User: A histidine on a strand, beside a loop rich in nonpolar residues, marks this site on the VirK protein from Legionellaceae. How does my 65-residue minibinder meet it?

Target: MKNLKLLSLTPLLLYGTVFAASPKCDNFQINIQNNLADDLVVSTIRLVGAEIQPKTIEHIAHGTSQVFTVNNSNENVPMTGEFTLHTISLPMKTIKITYTLDNKATFCEHTDIATEGDYSAIKSRPVGGVTYTIVNQ

Starting binder: SKERDFKRISLKVEKLLRSKKPAAADDAEELREDYEQFVRDYPDDEEGVNVFRVQLKYVKKKMPQ

Backbone model:
Amino acid sequence: MKNLKLLSLTPLLLYGTVFAASPKCDNFQINIQNNLADDLVVSTIRLVGAEIQPKTIEHIAHGTSQVFTVNNSNENVPMTGEFTLHTISLPMKTIKITYTLDNKATFCEHTDIATEGDYSAIKSRPVGGVTYTIVNQ
Amino acid sequence: SKERDFKRISLKVEKLLRSKKPAAADDAEELREDYEQFVRDYPDDEEGVNVFRVQLKYVKKKMPQ
């Protein structure tokens, strides 16, 4: 029947949407591991060019970690992120981590821009993310 | 300025949290007033407001029961 063949081709061609793979930086995970003896207050969680979750947290207890997840819907927009933290008992002692994310053909490129302040961050690269381990200098 | 006010309040928190003594009720009340004033002065600074809310919570934990 002519109409049945046309209908099967037409719905596929007329849907207008193709399920595309998510941007490579979508669901990228940034883990902040607190290896200090004091709790960390997170004063800045900022990402320009995508969303980051959670947008706020109370703290990262000593000896624990917090994962932040990037929600990237536009692979053509470069991303710049920032975390600022301080220890609860010494609030004037801080660390600021600045980074970029960029969608590449087959992976999410994470680049450290700066680590500034009174603590150090040791970087490691698990699959699908990065870990910043906060330690004393 | 916001930076000066933030520093002033944070130094009070540092003094209370570093002390070996429990936090006095008068000092915790002063910080609560500082927090409320900061919120009035900088209502759009969600990050700073959240920081002080958390700092106050730690000071309250250090008060006598």
């Amino acid at each position: 029947m002519k109409n049945l063949k046309l209908l099967s081709l037409t719905p596929l061609l007329l849907y207008g949407t193709v399920f595309a793979a998510s941007p490579k930086c979508d669901n990228f995970q940034i883990n902040i591991q607190n290896n200090l003896a004091d709790d960390l207050v997170v004063s800045t969680i900022r990402l320009v060019g995508a969303e980051i979750q959670p947008k706020t947290i109370e703290h990262i207890a000593h000896g624990t970690s917090q994962v932040f997840t990037v929600n990237n819907s536009n692979e053509n927009v470069p991303m710049t992120g920032e975390f600022t933290l301080h220890t609860i008992s010494l609030p004037m002692k801080t660390i600021k981590i600045t980074y970029t994310l960029d969608n590449k053909a087959t992976f999410c490129e994470h680049t450290d821009i700066a680590t500034e302040g009174d603590y150090s961050a040791i970087k490691s690269r698990p699959v699908g993310g990065v870990t910043y381990t906060i330690v004393n200098q | 300025s916001k930076e000066r006010d933030f520093k002033r309040i944070s130094l009070k928190v540092e003094k209370l949290l570093r002390s070996k003594k429990p936090a006095a009720a008068d000092d915790a009340e002063e910080l609560r007033e500082d927090y409320e004033q900061f919120v009035r002065d900088y209502p759009d600074d969600e990050e700073g407001v959240n920081v002080f809310r958390v700092q106050l919570k730690y000071v309250k934990k250090k008060m006598p029961q």

Expert: Binder helix 3 lies across the target's strands at His86 and Val41, while helix 1 meets the target loop from Ile88 to Met92. All structures and effects here are computed, by evaluating predicted interfaces, rather than measured. Each variant is compared with the template, the best design so far.

User: What do Leu17Lys and Lys57Arg do together?

Expert: Leu17 in helix 1 rests against target Ile88, and Lys57 in helix 3 forms a salt bridge with target Glu58. Predicted binding is greatly reduced, and the binder has no reliable placement. A charge beside nonpolar Ile88 may be costly, but either substitution could be responsible.

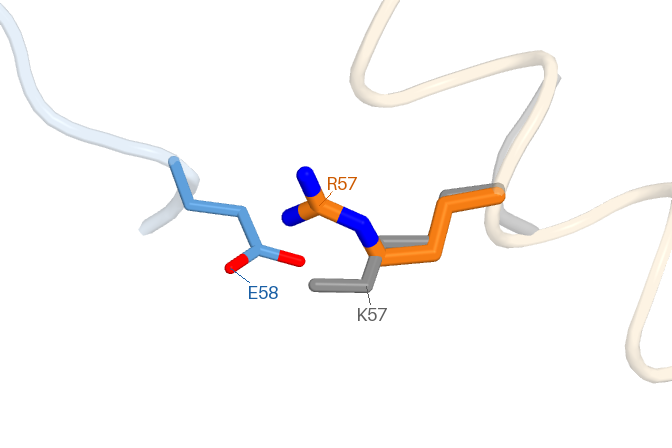
Lys57Arg is overlaid on the template's pose near target Glu58, with the old side chain gray, the new one orange and the target blue. In every panel, a dashed line is a polar contact in that particular model; a bond that most other predictions lack is treated as absent in the text.

User: What about Val51Leu?

Expert: Val51, in helix 3, touches target Val41, Ser43 and His86. The substitution is predicted to strengthen binding greatly, and this variant becomes the template. Leucine keeps Val41 and His86 and trades Ser43 for target Pro91, so its longer reach probably links the strands and loop. Elsewhere, binder Ser10 gains target Met92, while binder Glu47 loses a hydrogen bond to target Thr44.

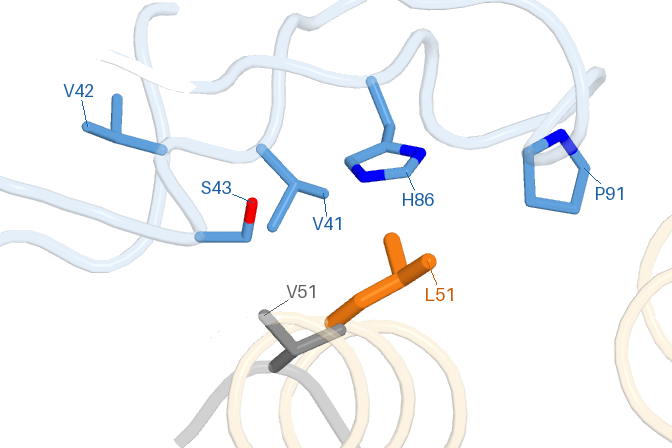
Val51Leu is shown with target Val41, Val42, Ser43, His86 and Pro91.

User: And Val49Ile with Gln55Lys?

Expert: In helix 3, Val49 makes no lasting target contact, while Gln55 touches target Ile88 and Pro91 and hydrogen-bonds to the Ile88 backbone. The pair is predicted to weaken binding sharply, leaving the binding geometry uncertain. Lysine may suit that nonpolar loop poorly, though its effect is not isolated.

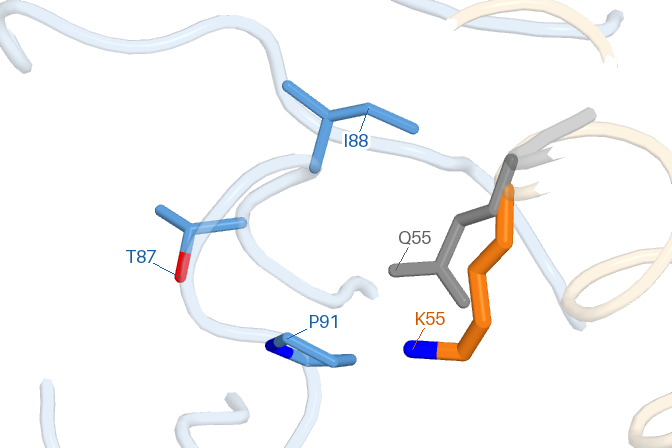
Gln55Lys is overlaid on the template's pose near target Thr87, Ile88 and Pro91.

User: How does Leu11Lys fare?

Expert: Leu11 in helix 1 touches target Met92 in the starting design but has no consistent partner in the template. Predicted binding is essentially unchanged, so leucine stays. Lysine also finds no partner, which may explain the tolerance, although binder Glu46 gains contact with target Thr44.

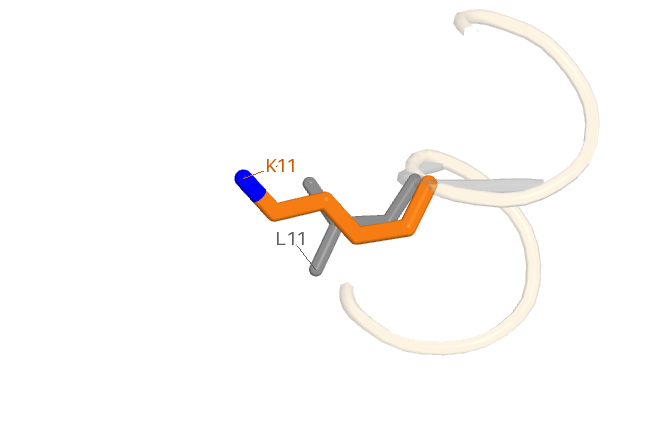
Leu11Lys is shown with no target residue close enough to draw.

User: What happens with Glu46Lys and Asn50Ile?

Expert: In helix 3, Glu46 grazes target Ser43 and Thr44, and Asn50 sits against Ser43, hydrogen-bonding to its backbone. Predicted binding is strongly reduced. Lysine makes no stable contact, isoleucine only brushes target Val41, Val42 and Ser43, and binder Glu47 loses its packing against target His86. The missing hydrogen bond could matter, as could the charge reversal.

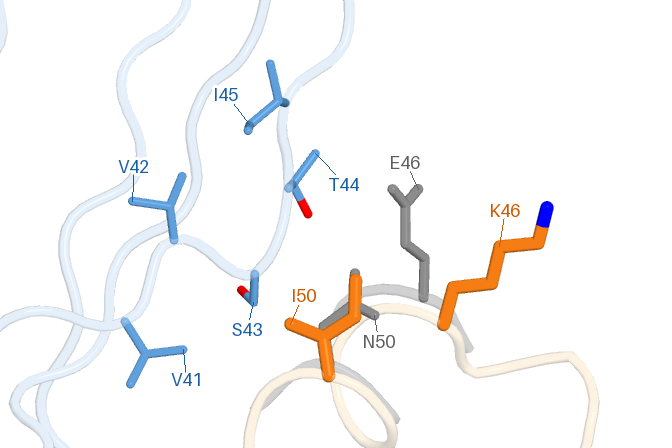
Asn50Ile and Glu46Lys appear beside target Val41 through Ile45.

User: And Ser10Phe with Gln55Asp?

Expert: Ser10 in helix 1 lies against target Pro91 and Met92, and Gln55 bonds to the backbone of target Ile88. Together the substitutions are predicted to diminish binding severely, and no dependable complex emerges. Either bulk or charge against the loop might be the cause.

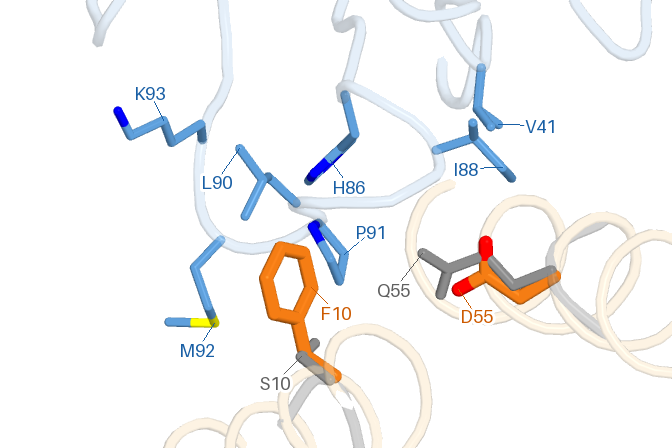
Ser10Phe and Gln55Asp are overlaid on the template's pose, with target residues including Ile88, Pro91 and Met92.

User: What does Ala25Pro do?

Expert: Ala25, in helix 2, has no regular contact with the target. Predicted binding stays about the same, and the template keeps alanine. Proline makes no contact either. It often disrupts helices, but seems tolerated at this spot outside the interface.

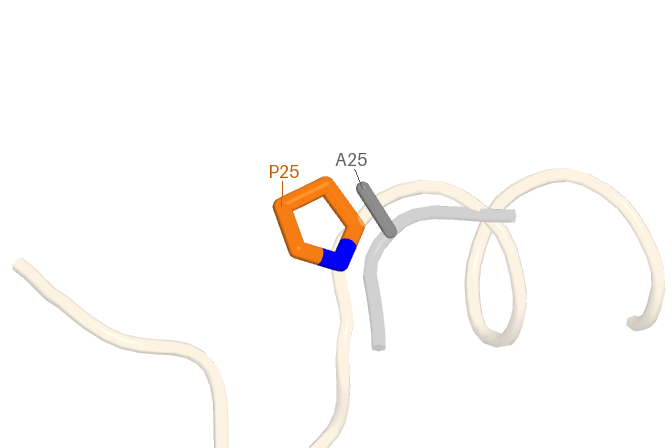
Ala25Pro is shown with no target residue within drawing range.

User: How about Leu17Trp?

Expert: Leu17 now touches target Ile88 and Ser89. Tryptophan is predicted to weaken binding greatly. It keeps both partners, and binder Val13 gains target Pro91, but binder Leu51 and Gln55 lose that proline, and binder Arg18 loses target Leu90. The large ring probably shifts how the loop sits against both helices.

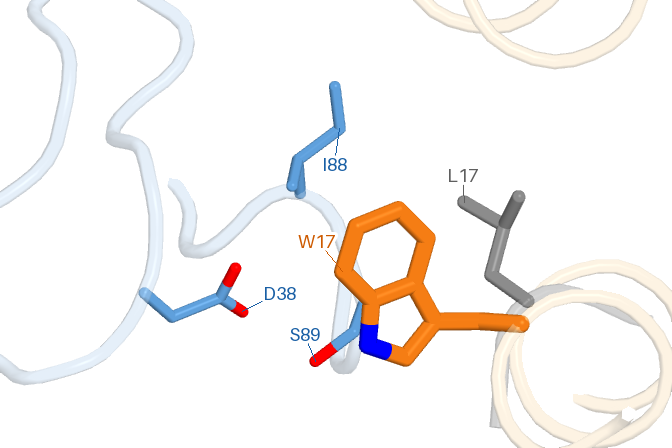
Leu17Trp is shown with target Asp38, Ile88 and Ser89.

User: And Tyr58Arg?

Expert: Tyr58, in helix 3, hydrogen-bonds to target Asp39 and leans on both Asp39 and target Ile88. Predicted binding is far weaker, with no trustworthy bound arrangement. Although arginine can pair with aspartate, it probably cannot reproduce the fit of a flat ring tipped with a hydroxyl.

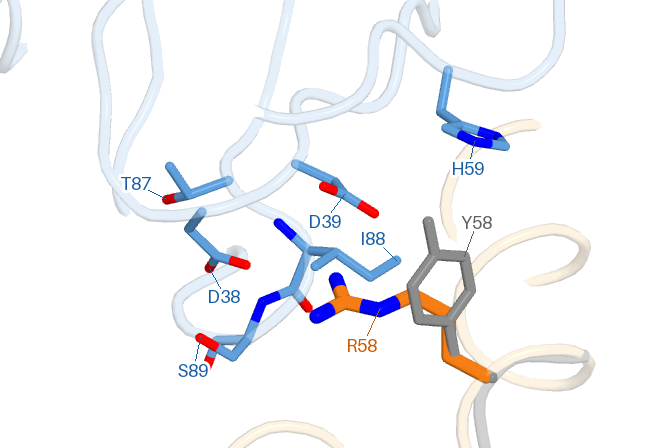
Tyr58Arg is overlaid on the template's pose, with target residues including Asp39, His59 and Ile88.

User: What about Tyr58Phe?

Expert: This removes only the hydroxyl that bonds to target Asp39. Predicted binding is reduced. Phenylalanine touches target His59 and Ile88 but loses Asp39, suggesting that the ring does part of the job and the hydroxyl adds to it.

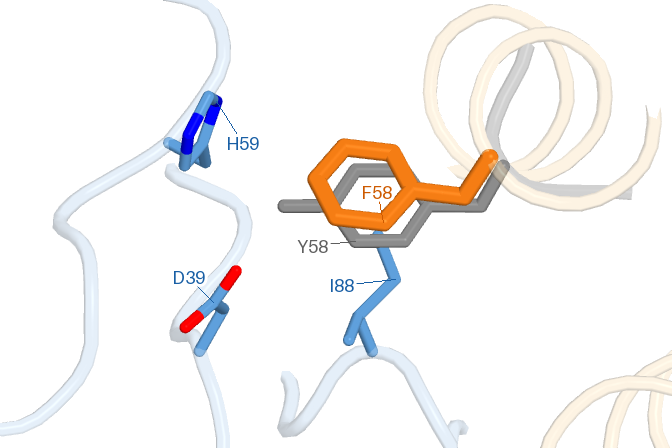
Tyr58Phe is shown with target Asp39, His59 and Ile88.

User: How does Leu51Ile compare?

Expert: Leu51 nestles among target Val41, His86 and Pro91. Its isomer is predicted to diminish binding greatly, and the binder cannot be placed with confidence. Isoleucine, like the original valine, branches next to the backbone, so leucine's more distant branch probably fits better here.

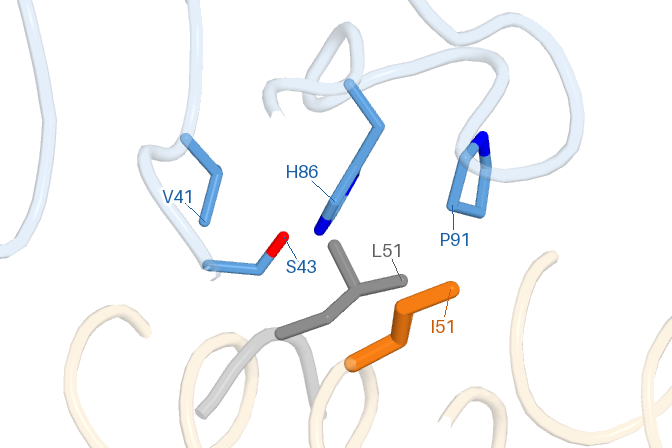
Leu51Ile is shown with target Val41, Ser43, His86 and Pro91.

User: What of Asn50Tyr with Arg53Lys?

Expert: Asn50 bonds to the backbone of target Ser43, and Arg53, a turn along helix 3, forms a salt bridge with target Glu58. Predicted binding falls steeply, and the new contacts are unresolved. Tyrosine may crowd the strand, or lysine may pair less well; this variant cannot separate the two.

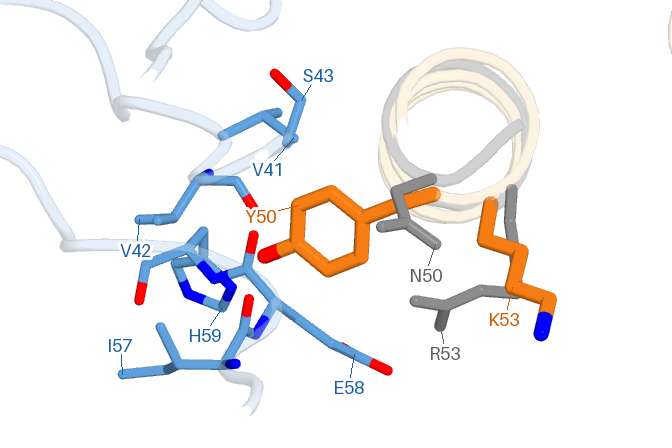
Asn50Tyr and Arg53Lys are overlaid on the template's pose, with target residues including Ser43 and Glu58.

User: And Lys2Arg with Lys60Glu?

Expert: Neither Lys2 in helix 1 nor Lys60 in helix 3 consistently touches the target. The pair is predicted to boost binding, and both substitutions enter the template. The new residues also lack target partners, and binder Lys57 loses packing against target Glu58, so the contacts do not explain the gain.

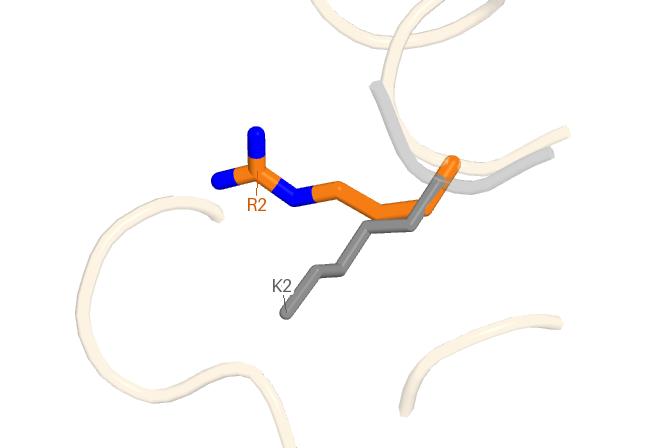
Lys2Arg is shown with no target residue near enough to draw.

User: What does Tyr58Phe do on this template?

Expert: Tyr58 now hydrogen-bonds to target Asp39 and His59 while resting against target Ile88. The substitution is again predicted to weaken binding, so tyrosine stays. Phenylalanine touches His59 and Ile88 but makes neither hydrogen bond, which again points to the hydroxyl.

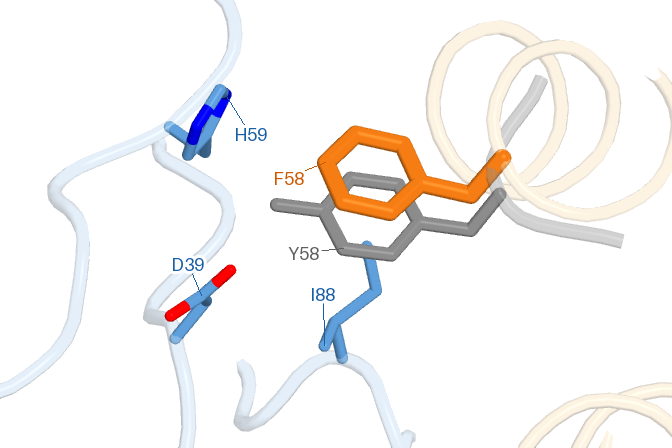
Tyr58Phe appears beside target Asp39, His59 and Ile88.

User: How about Ser10Glu with Leu17Phe?

Expert: Ser10 meets target Pro91 and Met92, and Leu17 meets target Ile88 and Ser89. Predicted binding is greatly reduced, with no convincing docked arrangement. Both replacements are larger and might crowd the loop, but neither can be singled out.

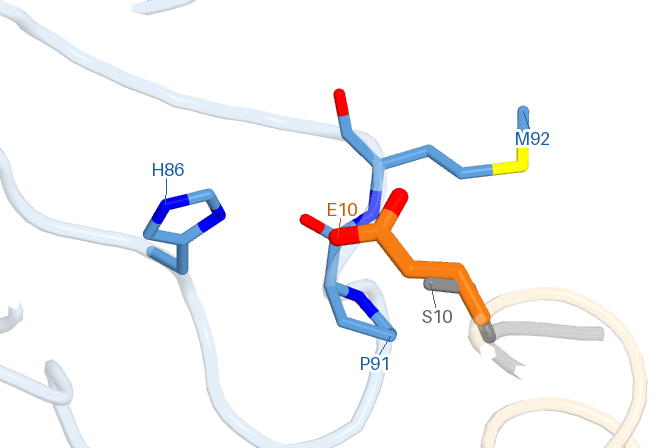
Ser10Glu is shown with target His86, Pro91 and Met92.

User: And Gln55Ala?

Expert: Gln55 still touches target Ile88 and Pro91 and bonds to the Ile88 backbone. Predicted binding is improved, making this variant the template. Alanine only skims Ile88, while binder Val13 gains contact with target Pro91. A small, neutral side chain may let the loop settle against helix 1, outweighing the lost hydrogen bond. That would also fit the poor predictions for the pairs containing lysine or aspartate here.

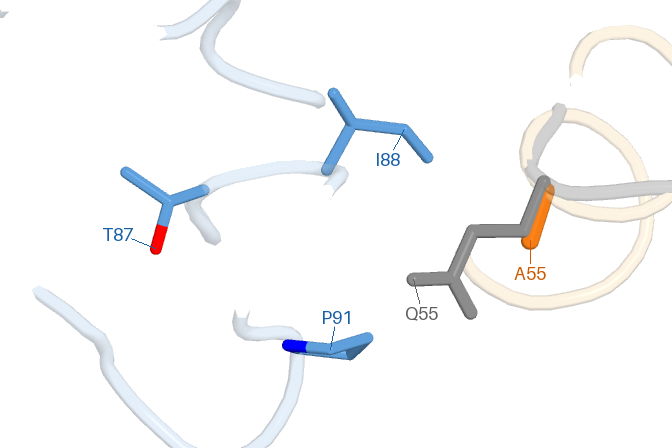
Gln55Ala is shown with target Thr87, Ile88 and Pro91.

User: Which design is best overall?

Expert: The one carrying Lys2Arg, Val51Leu, Gln55Ala and Lys60Glu. Its predicted binding is greatly improved over the start, and its interface is modelled with confidence.

Final binder: SRERDFKRISLKVEKLLRSKKPAAADDAEELREDYEQFVRDYPDDEEGVNLFRVALKYVEKKMPQ

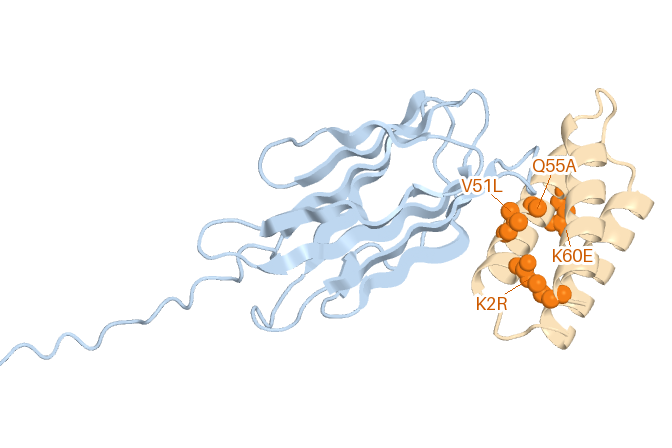
The final complex shows the target in pale blue and the binder in pale orange, with side chains that differ from the start as orange spheres.

User: What does this target want from a binder?

Expert: On helix 3, the predictions favor leucine at 51, spanning target Val41, His86 and Pro91; a small alanine at 55; and tyrosine at 58, with its ring against target Ile88 and its hydroxyl bonded to target Asp39 and His59. The best design also keeps nonpolar Val54 against target Val41, along with several polar links: binder Asn50 to the backbone of target Ser43, binder Glu47 to target His86, binder Glu46 to target Arg46, and binder Lys57 to target Glu58. Their individual contributions remain untested.

On helix 1, the favored design covers the target loop with compact Ser10 and medium-sized, nonpolar Val13 and Leu17, supported by Phe6, Lys7, Glu14 and Arg18. Outside the interface, binder Arg2 and Glu60 are favored as a pair.

The predictions argue against tryptophan at binder position 17, valine or isoleucine at 51, and phenylalanine or arginine at 58. Less firmly, because the evidence comes from paired substitutions, they also disfavor charge at 17 or 55, bulk or charge at 10, and replacing Asn50 with isoleucine or tyrosine.